# Side-chain replacements in a nanobody against a Desulfacinum PqqD family protein

The site on this PqqD family protein (HPr-rel-A system, from Desulfacinum) mixes aromatic and aliphatic side chains with acidic ones, across strands, loops and neighbouring helices. A nanobody must cover the nonpolar patches without leaving charged groups or backbone amides buried and unpaired. All structures and outcomes described here are predictions from a structural model, plausible but untested by experiment.

Target sequence: MKREDGRWRANKSWVHPYEWDQTVLYHELSGDLHILSPIAEAVWRRLEEGPAATAELVNRVRGELDLQWTADLEEQVVALFQEMDASGLIERTFP

Starting nanobody: EVQLVESGGGLVQPGGSLRLSCAASGSTSGILLKAWYRQAPGKGRELVAGIFSSGRTFYADSVKGRFTISRDNAKNTLYLQMNSLRPEDTAVYYCAFYRPPGLGARNIVYWGQGTLVTVSS

Folding the sequences together gives this model.
């Protein structure tokens, strides 16, 4: 399993946040808007502060959303990172 | 399950005005955000304006003060009033309706087929 690989960062070069009724991200290369779920919003807000490892992001979600930590939750949050990466919103940092 | 049809495009001189309409059919329950996009020849699609279900609006800097987004919820119709048109506003204009994700990051987005606006002297 590769859940502990690397660090993540927000793709700030191409992604522009708008703080409306919910956080909405505009990806200027695709032209897409992305309305963020509460979990995705917590991830994005943490990555706006700087790159973070998977465990740091999971801990941030846990703290912001008052969730009980389980292995199941970590897997769901990691799957969310992969979706955000596939949409061009975040990316892995390279060493 | 949502179908969008734009209308109101055409040829107009610089300084002129046009009003675009986007008629929606099907179930619009759960749509949070409605937007206008445009795509000029040889360029990528860009966001022009949007309106949330709350009524809050936003605009690209290039169109602020000239364009006004509005809606008629009873008619399921989105509008874009375009004033003081310039040659650089020439593009195909699309409406898009956004349903937010339940889980994950993927939105459901419905697109119209577009209406051409040409601003030329």
């Amino acid at each position: 399993m590769k859940r502990e690989d690397g660090r993540w960062r927000a793709n700030k070069s191409w992604v522009h946040p708008y703080e409306w009724d919910q956080t909405v991200l505009y990806h200027e290369l695709s032209g897409d808007l992305h309305i963020l779920s509460p979990i995705a919003e917590a991830v994005w807000r943490r990555l706006e502060e700087g790159p973070a490892a998977t465990a740091e992001l999971v801990n941030r979600v846990r703290g912001e959303l008052d969730l009980q930590w389980t292995a199941d939750l970590e897997e769901q949050v990691v799957a969310l990172f992969q979706e955000m990466d596939a949409s061009g919103l975040i990316e892995r940092t390279f060493p | 399950e949502v179908q969008l049809v734009e209308s109101g495009g055409g040829l107009v001189q610089p300084g002129g005005s046009l009003r675009l309409s986007c008629a929606a059919s099907g179930s619009t329950s759960g749509i949070l955000l409605k937007a206008w996009y445009r795509q000029a020849p040889g360029k990528g699609r860009e966001l022009v304006a949007g309106i949330f279900s709350s009524g809050r609006t936003f605009y690209a800097d290039s169109v602020k003060g000239r364009f006004t987004i509005s809606r008629d919820n009873a008619k399921n119709t989105l509008y874009l009033q375009m004033n003081s048109l310039r040659p650089e506003d020439t593009a195909v204009y699309y409406c898009a309706f956004y349903r937010p994700p339940g889980l994950g990051a993927r939105n459901i987005v419905y697109w119209g087929q577009g209406t051409l606006v040409t601003v030329s002297s």

Residues are numbered sequentially along each chain, not by an antibody scheme. Every replacement is in the nanobody, and each design is compared with the parent sequence, the best one up to that point.

## 1. A35F and F52M

In CDR1, A35 only grazes target L33, while F52 in CDR2 rests on target W20 and V24. Replacing both is expected to hurt, and no reliable pose emerges. Phenylalanine may crowd position 35, or flexible methionine may be a poor substitute for a flat ring at 52.

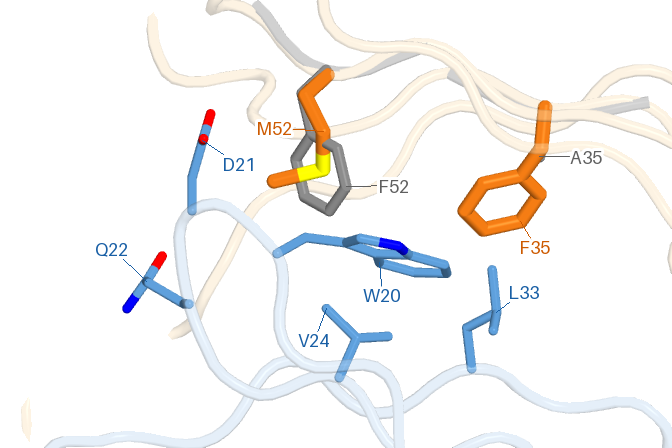
F52M and A35F, overlaid on the parent's pose near target W20, V24 and L33, with old side chains gray, new ones orange and target residues blue. Each close-up shows one of several predicted models, with close polar atoms joined by dashes; a bond that most other predictions lack is treated as absent in the text.

## 2. L32V, L33R and N107D

Binder L32 contacts target Q22 and I35, and binder L33 also meets I35. N107 in CDR3 lies against target H34 and I35, hydrogen-bonding to the latter's backbone. The design underperforms in silico and cannot be placed confidently. Bringing two charges near a nonpolar isoleucine is a plausible cause.

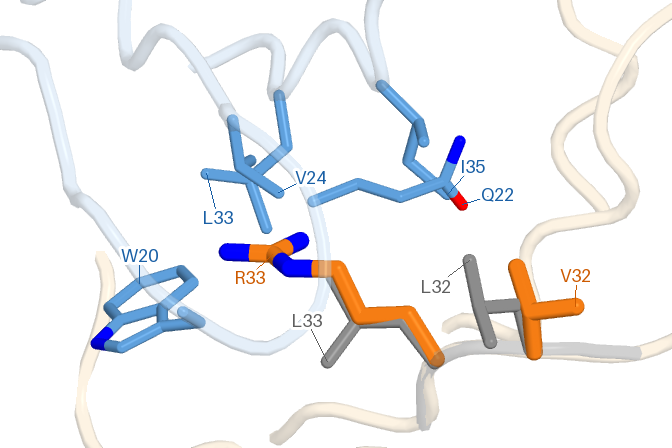
L33R and L32V, overlaid on the parent's pose beside target Q22, L33 and I35.

## 3. F58W, Y98H and R106Y

F58 in CDR2 touches target W20. In CDR3, Y98 touches target L33 and R106 brushes target E83. The combination is predicted to be damaging. With no dependable pose, the cause is unresolved: it could be added bulk at 58, a more polar ring at 98, or the loss of a positive charge near the glutamate.

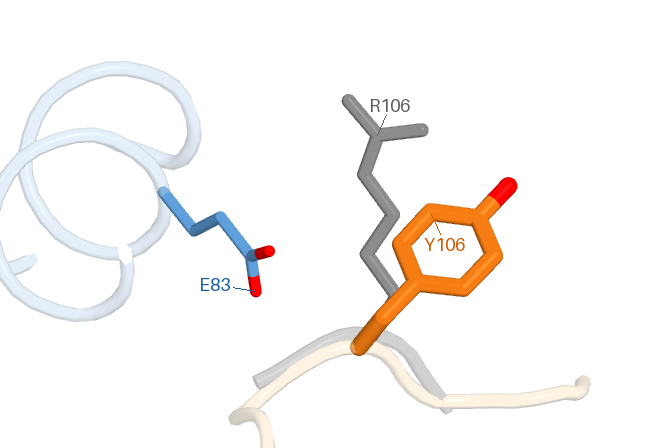
R106Y beside target E83.

## 4. L33Y

Binder L33, which sits against target I35, is replaced alone. Tyrosine is predicted to weaken binding, and the model finds no convincing arrangement of the complex. A long, rigid ring probably does not fit the space that leucine occupies.

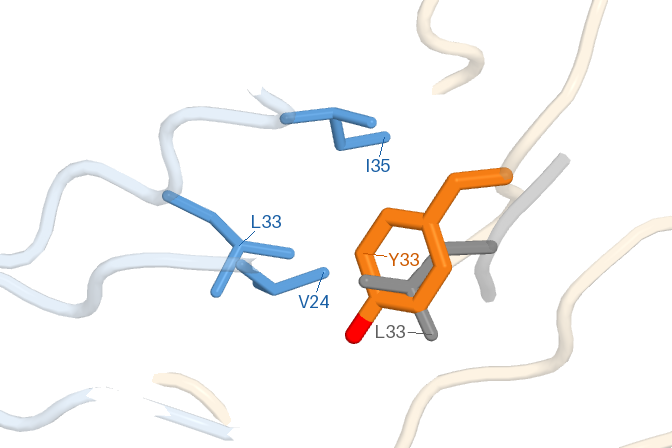
L33Y near target V24, L33 and I35.

## 5. R56K, Y98I and N107K

R56 in CDR2 lies on target W20, Y98 on target L33, and N107 on target H34 and I35. This set underperforms in silico, leaving the pose uncertain. It removes both an aromatic ring and an amide that bonds to the target backbone, and either loss might matter.

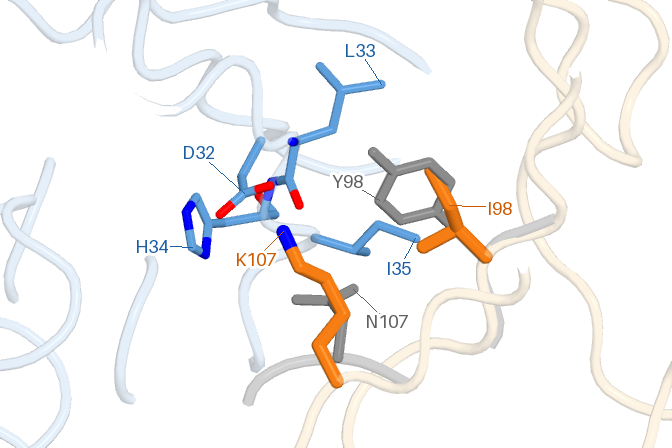
N107K and Y98I, overlaid on the parent's pose along target D32, L33, H34 and I35.

## 6. S53K, P101G and A105S

S53 in CDR2 has no lasting contact. In CDR3, P101 touches target I35, and A105 has a backbone hydrogen bond to target E83. The replacements are predicted to be tolerated without a gain, so the parent stays.

K53 reaches target W20, S105 adds a backbone hydrogen bond to target H34, and binder L103 engages target S37 and Q76. G101 loses its contact, so gains and losses may cancel.

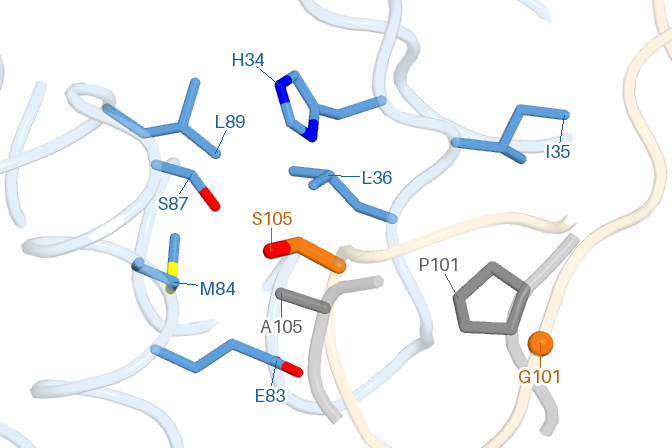
A105S and P101G among target H34, I35, E83 and M84.

## 7. S53N and G104F

S53 makes no persistent contact, and G104 in CDR3 only skims target S37, L80 and E83. The modelled interface improves, and both replacements enter the parent sequence.

F104 settles against target I39, L73 and Q76, while N53 still has no regular partner. Binder P101 and L103 gain contacts with target S37 and I39, respectively, though the bond from A105 to target E83 disappears. The ring probably helps by covering helical surface that glycine left open, but it is not tested apart from S53N.

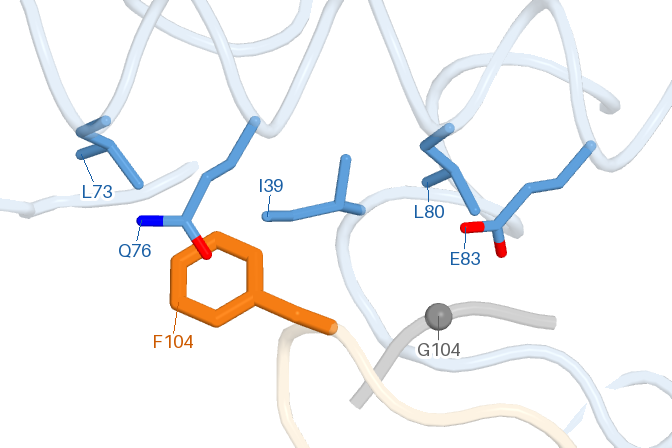
G104F with target I39, L73, Q76, L80 and E83.

## 8. L33Y, Y98S and N107D

In the new parent, binder L33 and Y98 both touch target L33, and N107 retains its contacts with target H34 and I35. The design is predicted to be severely damaging and yields no trustworthy pose. L33Y is already unfavorable alone in design 4. Stripping the ring from 98 and placing a carboxylate at 107 may compound the problem.

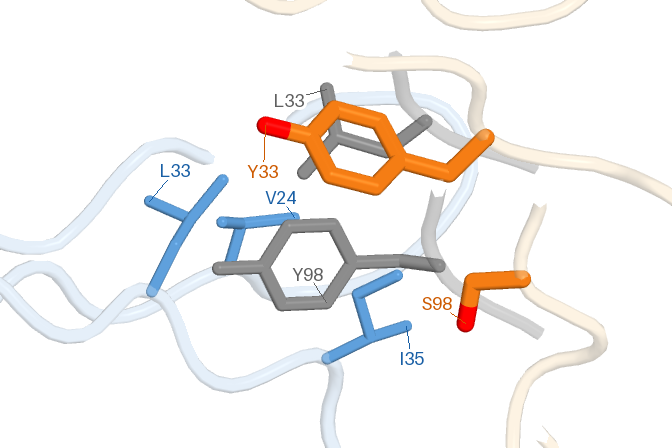
L33Y and Y98S near target V24, L33 and I35.

## 9. L33H, F52I and G102A

Binder L33 meets target L33, F52 covers target W20 and V24, and G102 in CDR3 is marginally in contact with target S37. Together the replacements are expected to hurt greatly, and no pose is well supported. Histidine, like arginine and tyrosine, may be too polar or awkwardly shaped for position 33, although the other two changes could contribute.

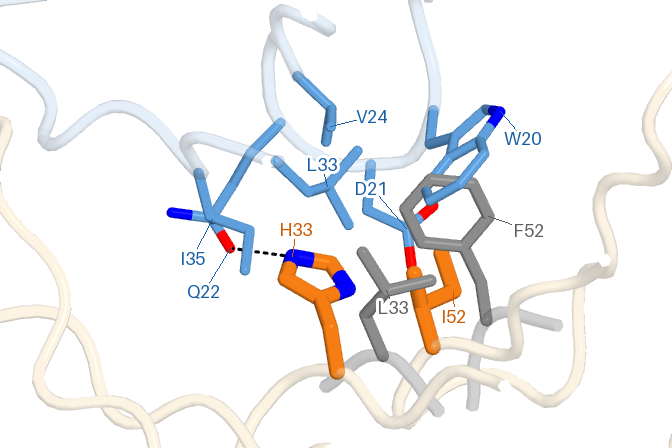
L33H and F52I near target W20, V24, L33 and I35.

## 10. Y98L

The ring of Y98 rests on target L33. With leucine in its place, the modelled interface deteriorates.

L98 touches both target L33 and I35, but binder N107 no longer lies against target H34. Reaching an extra residue is not enough, perhaps because the ring also supports neighbouring parts of CDR3.

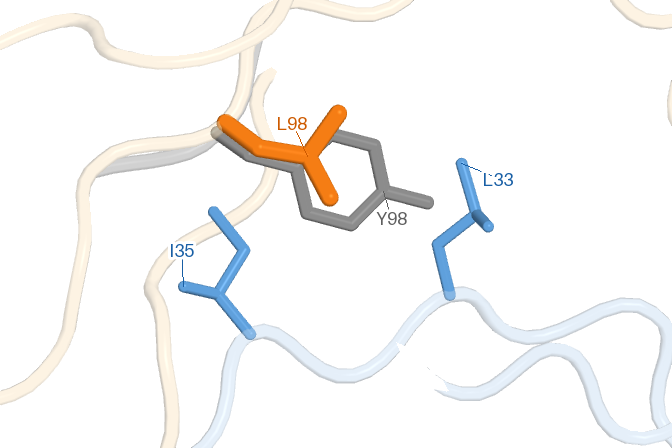
Y98L beside target L33 and I35.

## 11. L33V, R56G and A105I

Binder L33 contacts target L33, R56 lies on target W20, and A105 now lacks a steady partner. This design outperforms its parent in silico, and all three replacements are carried forward.

V33 meets target I35, G56 hardly reaches W20, and I105 nestles against target E83 and M84. Binder L47 and F52 gain contacts with target Y18 and Q22, respectively, and S54 hydrogen-bonds to target W20. F104 loses target L73, and N107 loses target H34. New nonpolar packing at 105 is a reasonable explanation, but the smaller residues at 33 and 56 may also let the surfaces fit better.

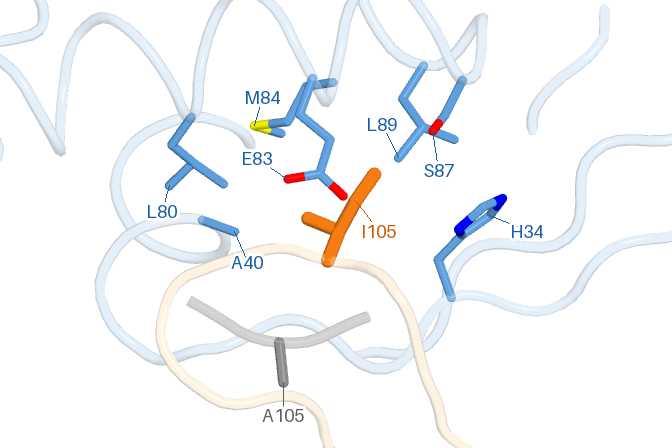
A105I among target H34, L80, E83, M84 and L89, with the old binder overlaid on the new pose.

## 12. P101L

P101 lies against target I35. Leucine here is predicted to strengthen binding, and this design becomes the parent sequence.

L101 itself makes no consistent contact. Instead, the F104 backbone gains two hydrogen bonds with target S37, one to its main chain, and the I105 backbone bonds to target H34. Binder Y37 and L103 lose contact with target L33 and Q76, respectively. The effect seems indirect: removing proline's constraint may let CDR3 align its backbone with the target.

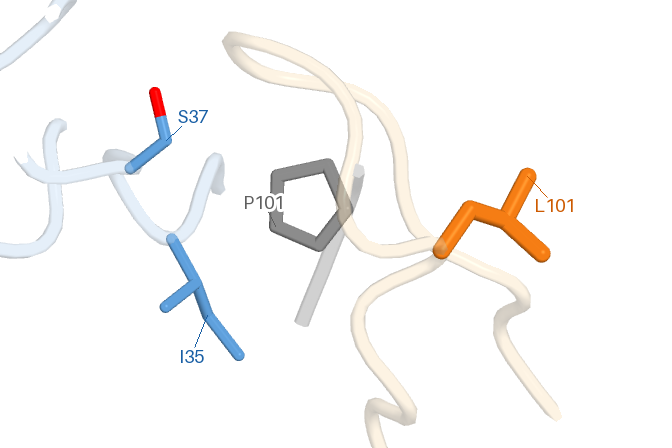
P101L near target I35 and S37.

## 13. F52Y, Y98F and R106K

F52 contacts target W20, Q22 and V24, Y98 touches target L33, and R106 now forms a salt bridge with target E83. The design performs about the same in silico and is not adopted.

Y52 adds hydrogen bonds to the backbone of target Y18 and Q22, and F98 keeps its contact. K106 touches E83 without the salt bridge, while binder S54 and F58 lose their links to target W20 and V24, respectively. These shifts may offset one another, with the retained rings preserving most of the packing.

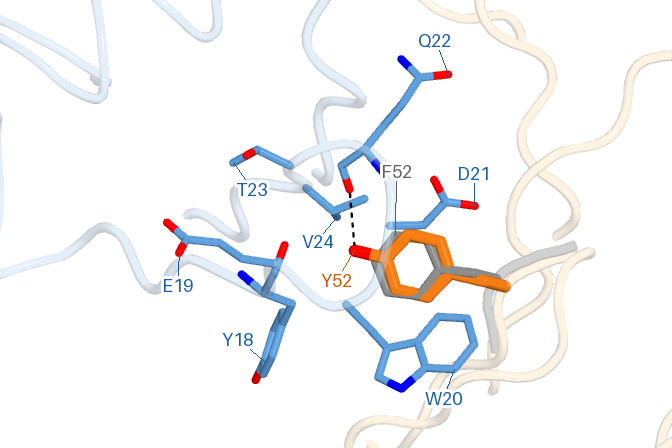
F52Y with target Y18, W20, D21, Q22 and V24.

## 14. F52D and Y98L

F52 spans target W20, Q22 and V24, and Y98 covers target L33. Replacing both rings is predicted to weaken binding.

L98 still touches its partner. D52 keeps W20 and bonds to the backbone of target D21, but sits close to that residue's negative charge. Binder S54 loses both hydrogen bonds to the same loop. Repulsion is a likely contributor, though Y98L is also unfavorable alone in design 10.

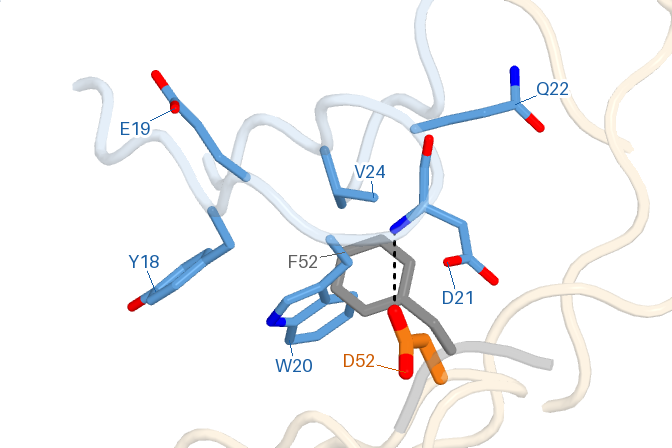
F52D beside target W20, D21, Q22 and V24.

## 15. F104Y

F104 now lies across target Q76, A79, L80 and E83, with its backbone bonded to target S37. Tyrosine is predicted to be tolerated but no better, and phenylalanine stays.

Y104 reproduces all these contacts. Its hydroxyl finds no new partner, which suggests that the ring is what counts.

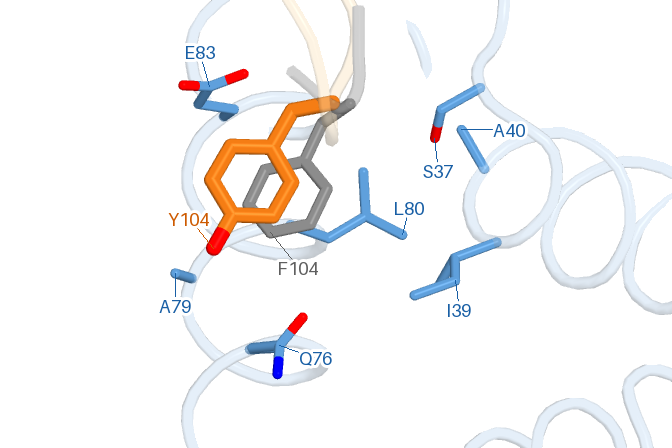
F104Y with target S37, Q76, A79, L80 and E83.

## 16. F58V

In this parent, F58 bridges target Y18, V24 and L33. Shortening it to valine is expected to hurt.

V58 reaches only Y18. Binder F52 also loses target Q22, and S54 loses its bond to target W20. Valine appears too small to span the patch and hold the rest of CDR2 in position.

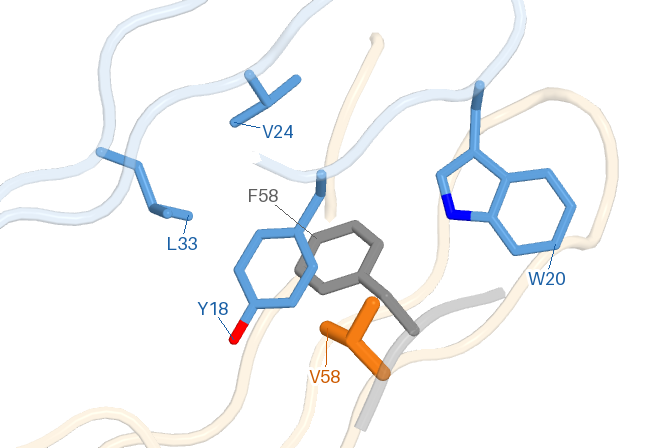
F58V near target Y18, W20, V24 and L33.

## 17. F58L, P100E and F104G

F58 touches target Y18, V24 and L33, P100 in CDR3 rests on target I35, and F104 covers target Q76, A79, L80 and E83. The modelled interface deteriorates sharply.

L58 contacts only target Y18 and W20, and E100 merely brushes I35 and its surroundings. G104 retains the backbone bonds to target S37 but none of the helix packing. Binder L47 and S54 also lose interactions. Nonpolar cover shrinks at three places together, which probably explains the size of the decline.

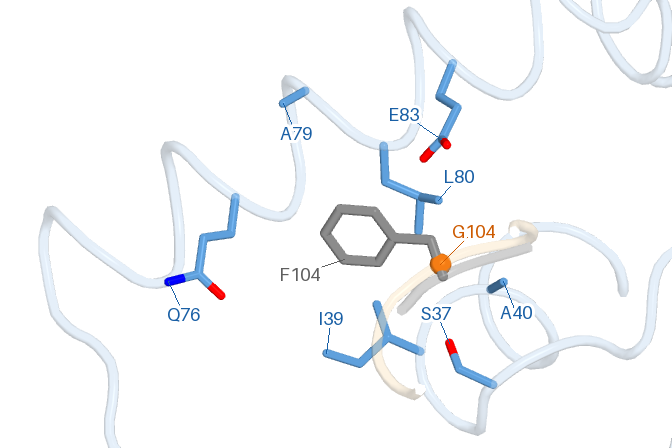
F104G with target S37, Q76, A79, L80 and E83.

## The resulting nanobody

The best sequence is design 12, which carries L33V, S53N, R56G, P101L, G104F and A105I. It far outperforms the starting nanobody in silico, although its predicted interface is only moderately confident.

Final sequence: EVQLVESGGGLVQPGGSLRLSCAASGSTSGILVKAWYRQAPGKGRELVAGIFNSGGTFYADSVKGRFTISRDNAKNTLYLQMNSLRPEDTAVYYCAFYRPLGLFIRNIVYWGQGTLVTVSS

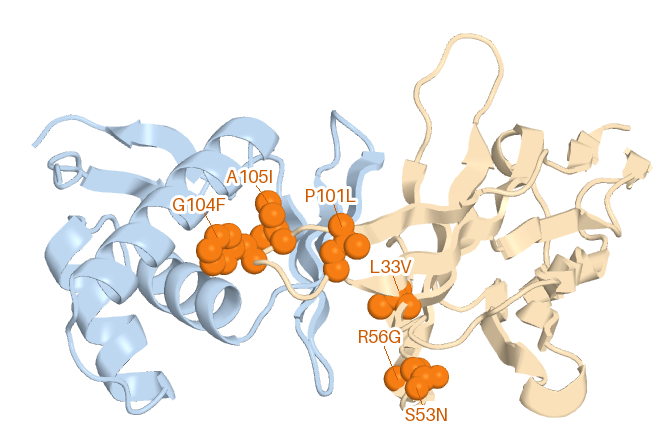
The whole final complex, with the target pale blue, the binder pale orange and side chains that differ from the start shown as orange spheres.

## What the predictions favor at this site

Over the target's strands and W20 loop, the predictions favor aromatic rings at binder positions 52, 58 and 98, with L47 alongside. Target I35 is covered by the aliphatic binder residues L32, V33 and P100.

On the helical side, they favor phenylalanine or tyrosine at binder 104, and the best design places isoleucine at 105 against target M84 and L89. Leucine is preferred to proline at 101, apparently allowing the CDR3 backbone to bond to target H34 and S37.

Polar contacts complete the modelled interface. Binder R45 and R106 pair with target D32 and E83, respectively, and S54 bonds to target W20 and D21. Binder Y37 and N107 bond to the backbone of target G31 and L33, respectively.

The clearest changes to avoid, each tested alone, are tyrosine at binder 33, valine at 58 and leucine at 98. Charged residues at 33, 100 or 107, and an acid at 52 beside target D21, are also suspect, although they appear only in combination with other replacements.